The target was myosin regulatory light chain LC-2 from the mantle muscle of Todarodes pacificus.

Target sequence: AEEAPRRVKLSQRQMQELKEAFTMIDQDRDGFIGMEDLKDMFSSLGRVPPDDELNAMLKECPGQLNFTAFLTLFGEKVSGTDPEDALRNAFSMFDEDGQGFIPEDYLKDLLENMGDNFSKEEIKNVWKDAPLKNKQFNYNKMVDIKGKAEDED

Starting minibinder: PKILTKKEKAAVTYKLGMAILVWLKTILYKKKAKKEKDGKLKEKYRRKAILANLVFFFYLSDFKNIIN

Predicted complex (target, then binder):
């Protein structure tokens, strides 16, 4: 075909972060990420997916998940879609009125049911910065706050 | 517009919950790293933020594939 292969467009910072992530996940330093490596990573983040989801992640890579395969797989996910638009769209699925808000209690119930490793202190710290008005969560503003935090860092 | 099956709606809800969870953990760990003065602990939080951010993008991309 006339269309050139699309290369993954990663900044130097994104590339370095992916290299560091691979090193952290590949605990036995054998150059490959396996099932146990994935389970350990997700456990440290608070929730381990079912084995069939973990197997599906590994199956996305034809062959063993070495650094080159890892970079291809996750580089496309990192660079492919504007995460702010995608996140707003995801939040909007819970916004029945389409007004840009989700009830605070609903979001808290979602987090408690989906993330059993959040401590009370962690939830309190997240809510401290949350854009709340009249017990409504302004998710568009929350997405904007994350973007500003990354710029400051 | 795609009409989602009951199974697809359940998968979307789960993946969205995971994406929100790890997105909030990314924010939390970045703030902890910024405020932490002990070099070893600061680096621990920075590394956790990197991992959480990676998982966030994974679920975010996966979620989009389901609804398209």
């Amino acid at each position: 075909a006339e269309e050139a292969p699309r290369r993954v467009k990663l900044s130097q910072r994104q590339m370095q972060e992916l290299k560091e992530a691979f090193t952290m996940i590949d605990q036995d330093r054998d150059g490959f990420i396996g099932m146990e490596d994935l389970k350990d990573m997700f456990s440290s983040l608070g929730r381990v997916p079912p084995d069939d989801e973990l197997n599906a992640m590994l199956k996305e890579c034809p062959g063993q998940l070495n650094f080159t395969a890892f970079l291809t797989l996750f580089g496309e996910k990192v660079s492919g879609t504007d995460p702010e638009d995608a996140l707003r769209n995801a939040f909007s699925m819970f916004d029945e009125d389409g007004q840009g808000f989700i009830p605070e209690d609903y979001l808290k119930d979602l987090l408690e049911n989906m993330g059993d490793n959040f401590s009370k202190e962690e939830i309190k710290n997240v809510w401290k910065d949350a854009p709340l008005k009249n017990k409504q969560f302004n998710y568009n503003k929350m997405v904007d706050i994350k973007g500003k935090a990354e710029d400051e860092d | 517009p795609k009409i989602l099956t009951k199974k697809e709606k359940a998968a979307v809800t789960y993946k969205l919950g995971m994406a929100i969870l790890v997105w909030l953990k990314t924010i939390l760990y970045k703030k902890k790293a910024k405020k932490e003065k002990d070099g070893k602990l600061k680096e621990k939080y920075r590394r956790k933020a990197i991992l959480a951010n990676l998982v966030f993008f994974f679920y975010l991309s996966d979620f989009k594939n389901i609804i398209n």

Every structure and binding outcome here was computed, not measured in an experiment.

The first variant made three swaps in the binder: I20G, K31N and Y59A. On the first helix, I20 had rested against target F91 and K31 had formed a salt bridge with target D129. On the second, Y59 had hydrogen-bonded to target E53. Predicted binding was weaker, and the starting design remained the current lead. The variant could not be placed reliably on the target. Glycine removes a hydrophobic side chain and tends to loosen helices, but any of the swaps could have been responsible.

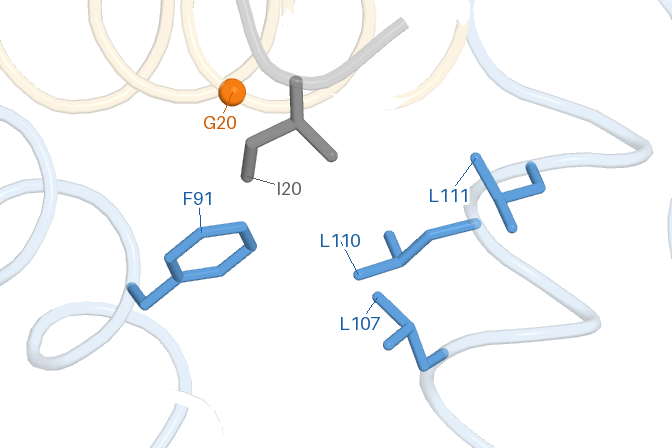
I20G near target F91, L107, L110 and L111, with the old side chain in gray, the new residue in orange and target residues in blue. Each close-up shows one of several predicted models, with close polar atoms joined by dashes; the discussion ignores those that don't recur across predictions.

Next came W23D, K34A and L60Y. Binder W23 had nestled among target L87, F91, M142, V143 and K146, while K34 had grazed target D153 and L60 had met target P83 and A86. Predicted binding was essentially unchanged, and the swaps were dropped. D23 kept only target K146, now with a salt bridge, A34 had no steady partner, and Y60 lay against target T81 and A86. New interactions may have offset the lost tryptophan packing.

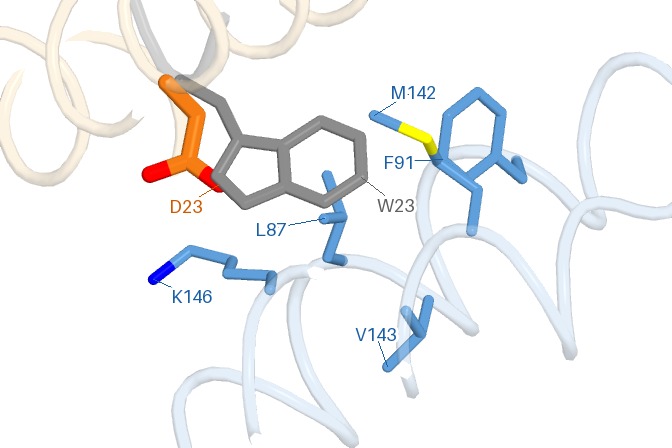
W23D with target L87, F91, M142, V143 and K146.

Another variant paired W23F, at that same largely hydrophobic site, with L21I, where leucine had touched target G115 and F118. The pair was predicted to be neutral and was not kept. Its modelled placement was too uncertain to explain why.

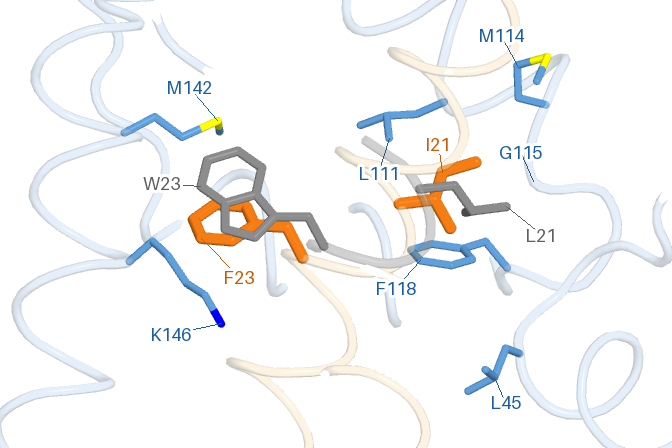
L21I and W23F with target residues including G115, F118, M142 and K146.

L16S changed a first-helix leucine that had leaned on target A90 and F94. Predicted binding was far stronger, making this the current lead. Serine kept both neighbors and added target M93, while binder T13 reached target F94 and binder I20 reached target A90 and F94. The smaller side chain probably let the binder's helix settle closer to the target's.

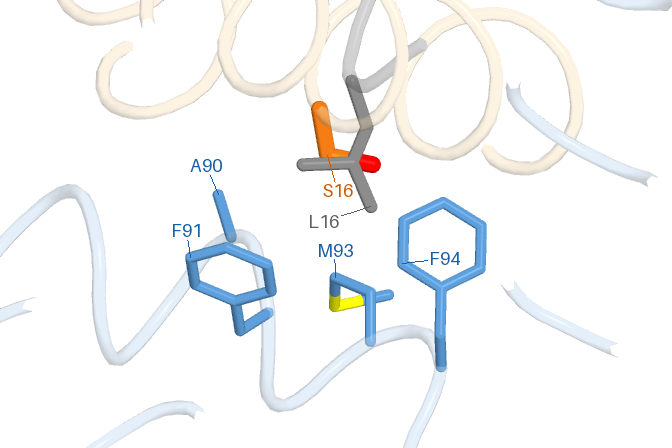
L16S beside target A90, F91, M93 and F94.

L24F, F58I and I67Q were then tried together. Binder L24 had contacted target L111, F118 and V126, F58 had lain against target M57, F74 and K77, and I67 had lacked a steady partner. The combination was expected to enhance affinity, and all three were carried forward. F24 kept the leucine's neighbors and added target F91, W127, F137 and M142. I58 exchanged target M57 for F42, and Q67 brushed target M93. Better filling of an aromatic pocket by F24 was a plausible reason, though no variant isolated it.

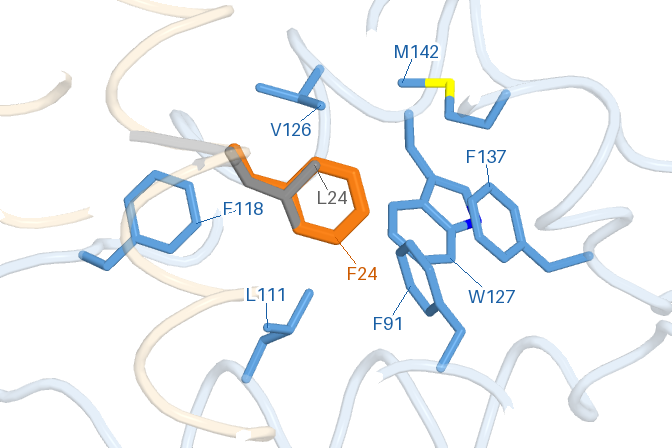
L24F among target F91, L111, F118, V126, W127, F137 and M142.

K31S, K32L and K35E replaced three first-helix lysines. K31 had engaged target D129 and the N125 backbone, K32 had formed a salt bridge with target E122, and K35 had held no lasting contact. The variant was about level by the score, so the current lead stood. S31 lost contact, L32 skimmed target N125, and E35 paired with target K128. That new salt bridge may have helped compensate, or these charge pairs may have contributed little.

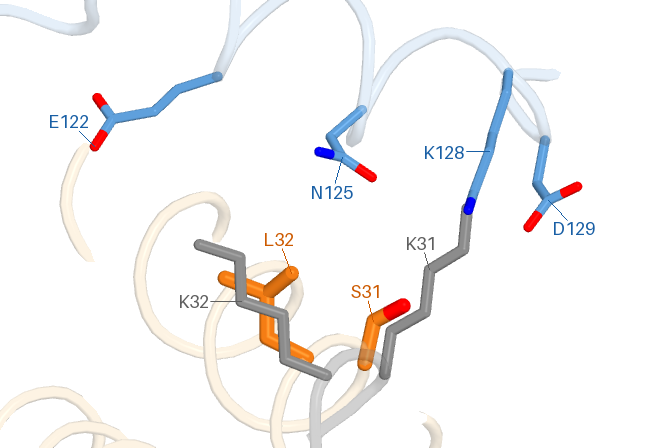
K31S and K32L near target E122, N125, K128 and D129.

In the variant with T13R and L21M, the old threonine had touched target F94, and the leucine had sat against target L111, M114 and F118. Predicted binding improved slightly, and both swaps joined the current lead. R13 retained its neighbor and added hydrogen bonds to target Y106 and the M93 backbone, while M21 kept the leucine's partners. Arginine's longer reach may have helped, but the two effects were not separated.

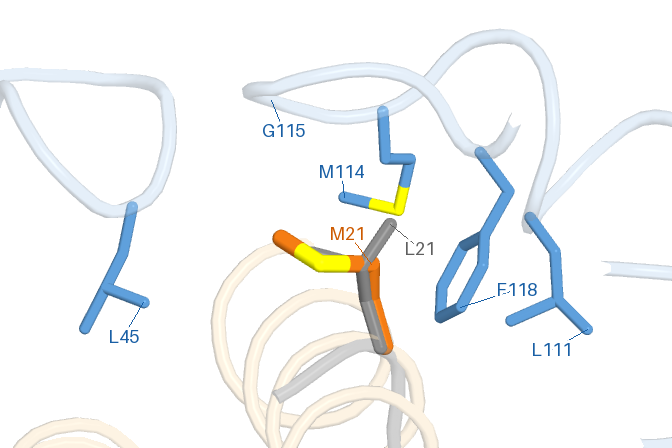
L21M with target L45, L111, M114, G115 and F118.

K35E was also tested alone, reversing the charge of a lysine with no regular target partner. Predicted binding was unchanged, and the lysine stayed. The glutamate only grazed target N125, suggesting a position too peripheral to matter much.

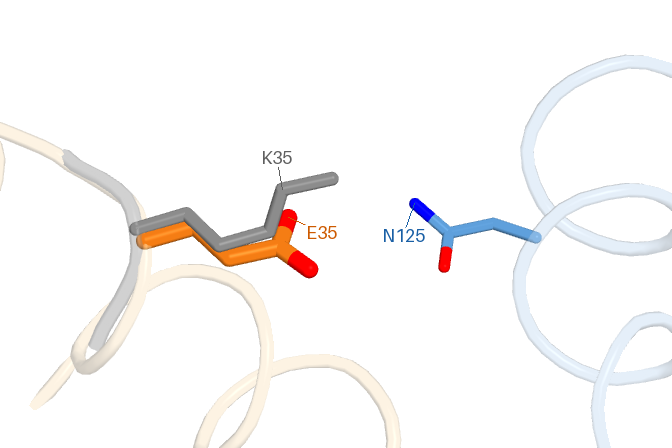
K35E near target N125.

The next variant combined K35E with V22A and F63V. Of the old residues, only F63 on the second helix had made steady contact, with target N89 and A90. This set was slightly superior by the score and became the current lead. A22 and E35 had no consistent partners, and V63 just reached target N89. Elsewhere, binder S16 met target M93 and binder K64 hydrogen-bonded to the backbone of target G80. A small repositioning was possible, but the swapped residues' own contacts did not explain the gain.

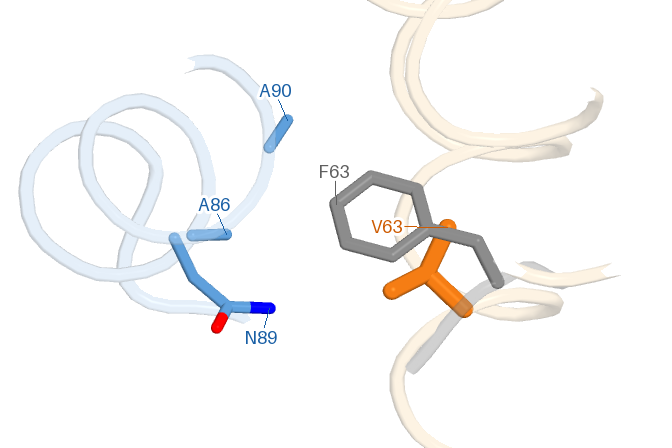
F63V beside target A86, N89 and A90.

K31S, R47K and F57N followed. Binder K31 had paired with target D129 while sitting near the like-charged K128. On the second helix, R47 had touched target M24, and F57 had covered target V78, T81 and P83. The swaps were predicted to be deleterious together and were discarded. S31 lost its salt bridge, K47 still met target M24, and N57 held only target V78. Since K31S had appeared in a neutral variant and R47K was conservative, the likeliest cause was trading an aromatic ring for a small polar group on a mostly nonpolar patch.

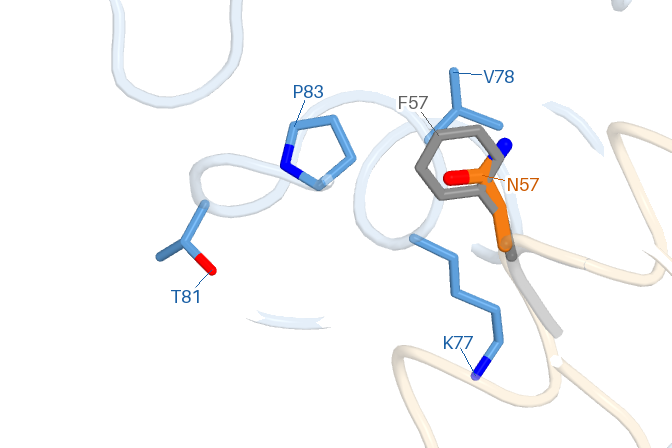
F57N with target K77, V78, T81 and P83.

M21H and Y29V altered the first helix, where M21 had rested on target L111, M114 and F118, and Y29 had brushed target S44, L45 and E122. Predicted binding stayed about the same, and neither was adopted. V29 lost contact, while H21 hydrogen-bonded to the target backbone at L110, L111, M114 and D116. The cost of burying polar groups may have cancelled the benefit of those bonds.

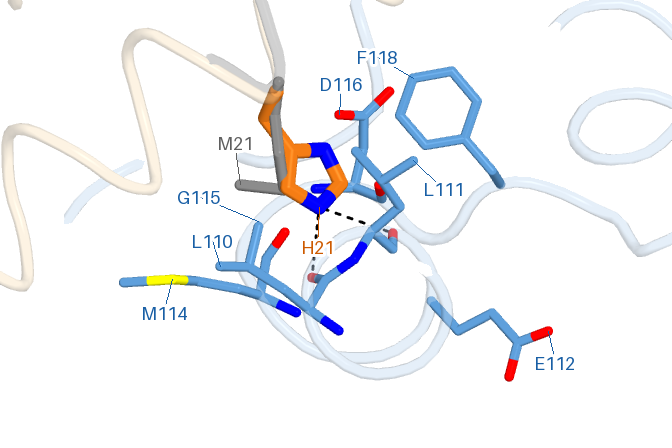
M21H among target residues including L110, L111, M114, D116 and F118.

K32L alone replaced a lysine that, in the current lead, had only light contact with target E122. It was predicted to be neutral and was set aside. The leucine skimmed target N125, apparently exchanging one marginal contact for another.

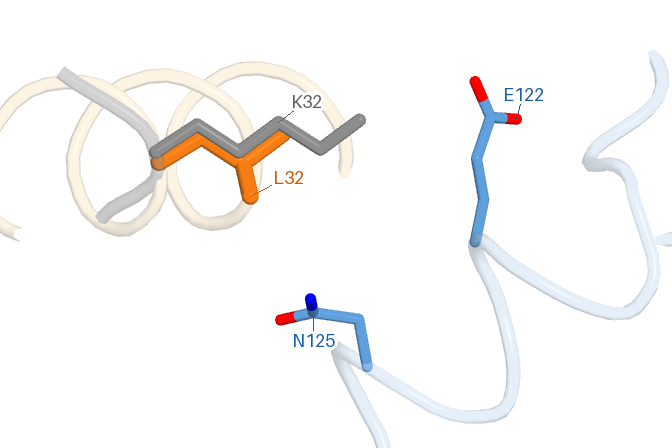
K32L near target E122 and N125.

F56M changed a second-helix ring that had lain against target P83 and L87. The swap was expected to enhance affinity slightly, and it was kept. Methionine retained target L87, which binder L60 now reached too. A flexible side chain may have let its neighbors fit more snugly.

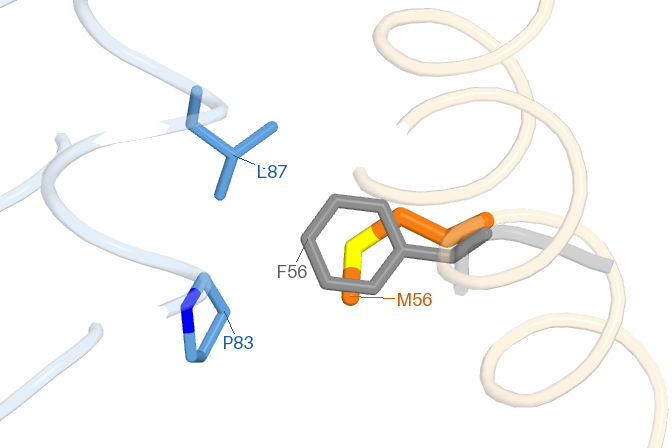
F56M beside target P83 and L87.

On the same helix, N53H replaced an asparagine at the fringe of target E17. Predicted binding was effectively unchanged, leaving the current lead in place. Histidine made the same glancing contact, so its ring seemed to add little.

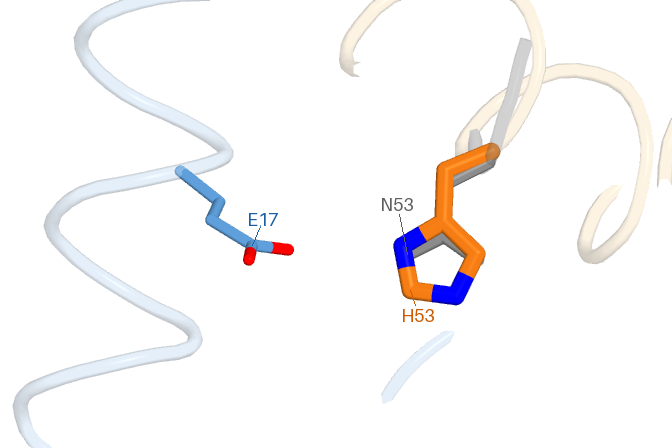
N53H near target E17.

K32L was tried again with M56 present, a background in which the lysine had formed a salt bridge with target E122. Predicted binding was slightly stronger, and the swap was retained. Leucine again only grazed target N125, but binder Y14 gained a hydrogen bond to target E53, and binder M21 picked up target L111. Given the earlier neutral results, this small gain probably depended on the surrounding design, and the leucine's own contact did not account for it.

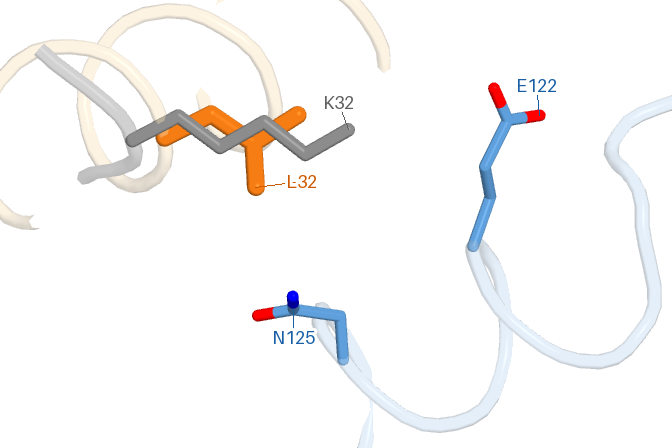
K32L with target E122 and N125.

That variant was the best overall, with predicted binding far stronger than at the start. It carried T13R, L16S, L21M, V22A, L24F, K32L, K35E, F56M, F58I, F63V and I67Q.

Final sequence: PKILTKKEKAAVRYKSGMAIMAWFKTILYKKLAKEEKDGKLKEKYRRKAILANLVMFIYLSDVKNIQN

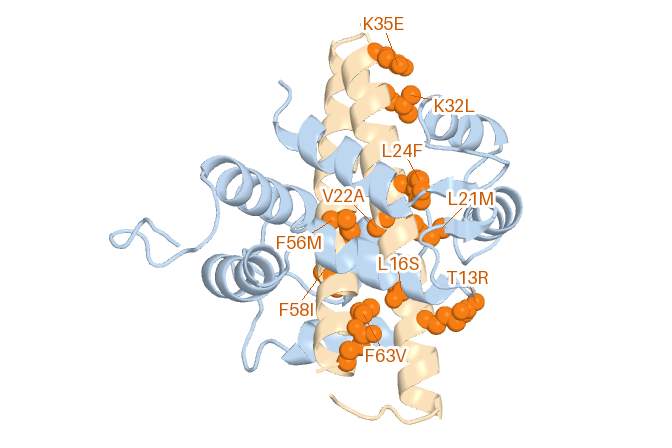
The final complex, with the target in pale blue, the binder in pale orange and side chains that differ from the start as orange spheres.

For this target, the predictions most clearly favored a small side chain at binder position 16, facing target A90 and M93. They also favored hydrophobic residues along the first helix: I20 against target F91 and F94, M21 against target L111, M114 and F118, and F24 in the aromatic pocket. R13 supplied hydrogen bonds nearby, although it, M21 and F24 all arrived alongside other swaps. On the second helix, the preferred design placed flexible M56 on target L87 and aromatic F57 on target V78, T81 and P83. Binder L51, L54 and V55 covered further nonpolar surface but were never varied.

The predictions argued against leucine's bulk at position 16 and, less certainly, against glycine at 20, asparagine at 57 and alanine at 59, each seen only in combination. Position 23 appeared tolerant despite its extensive packing, and neither extra hydrogen bonds at 21 nor charge changes at 32 and 35 offered much predicted benefit.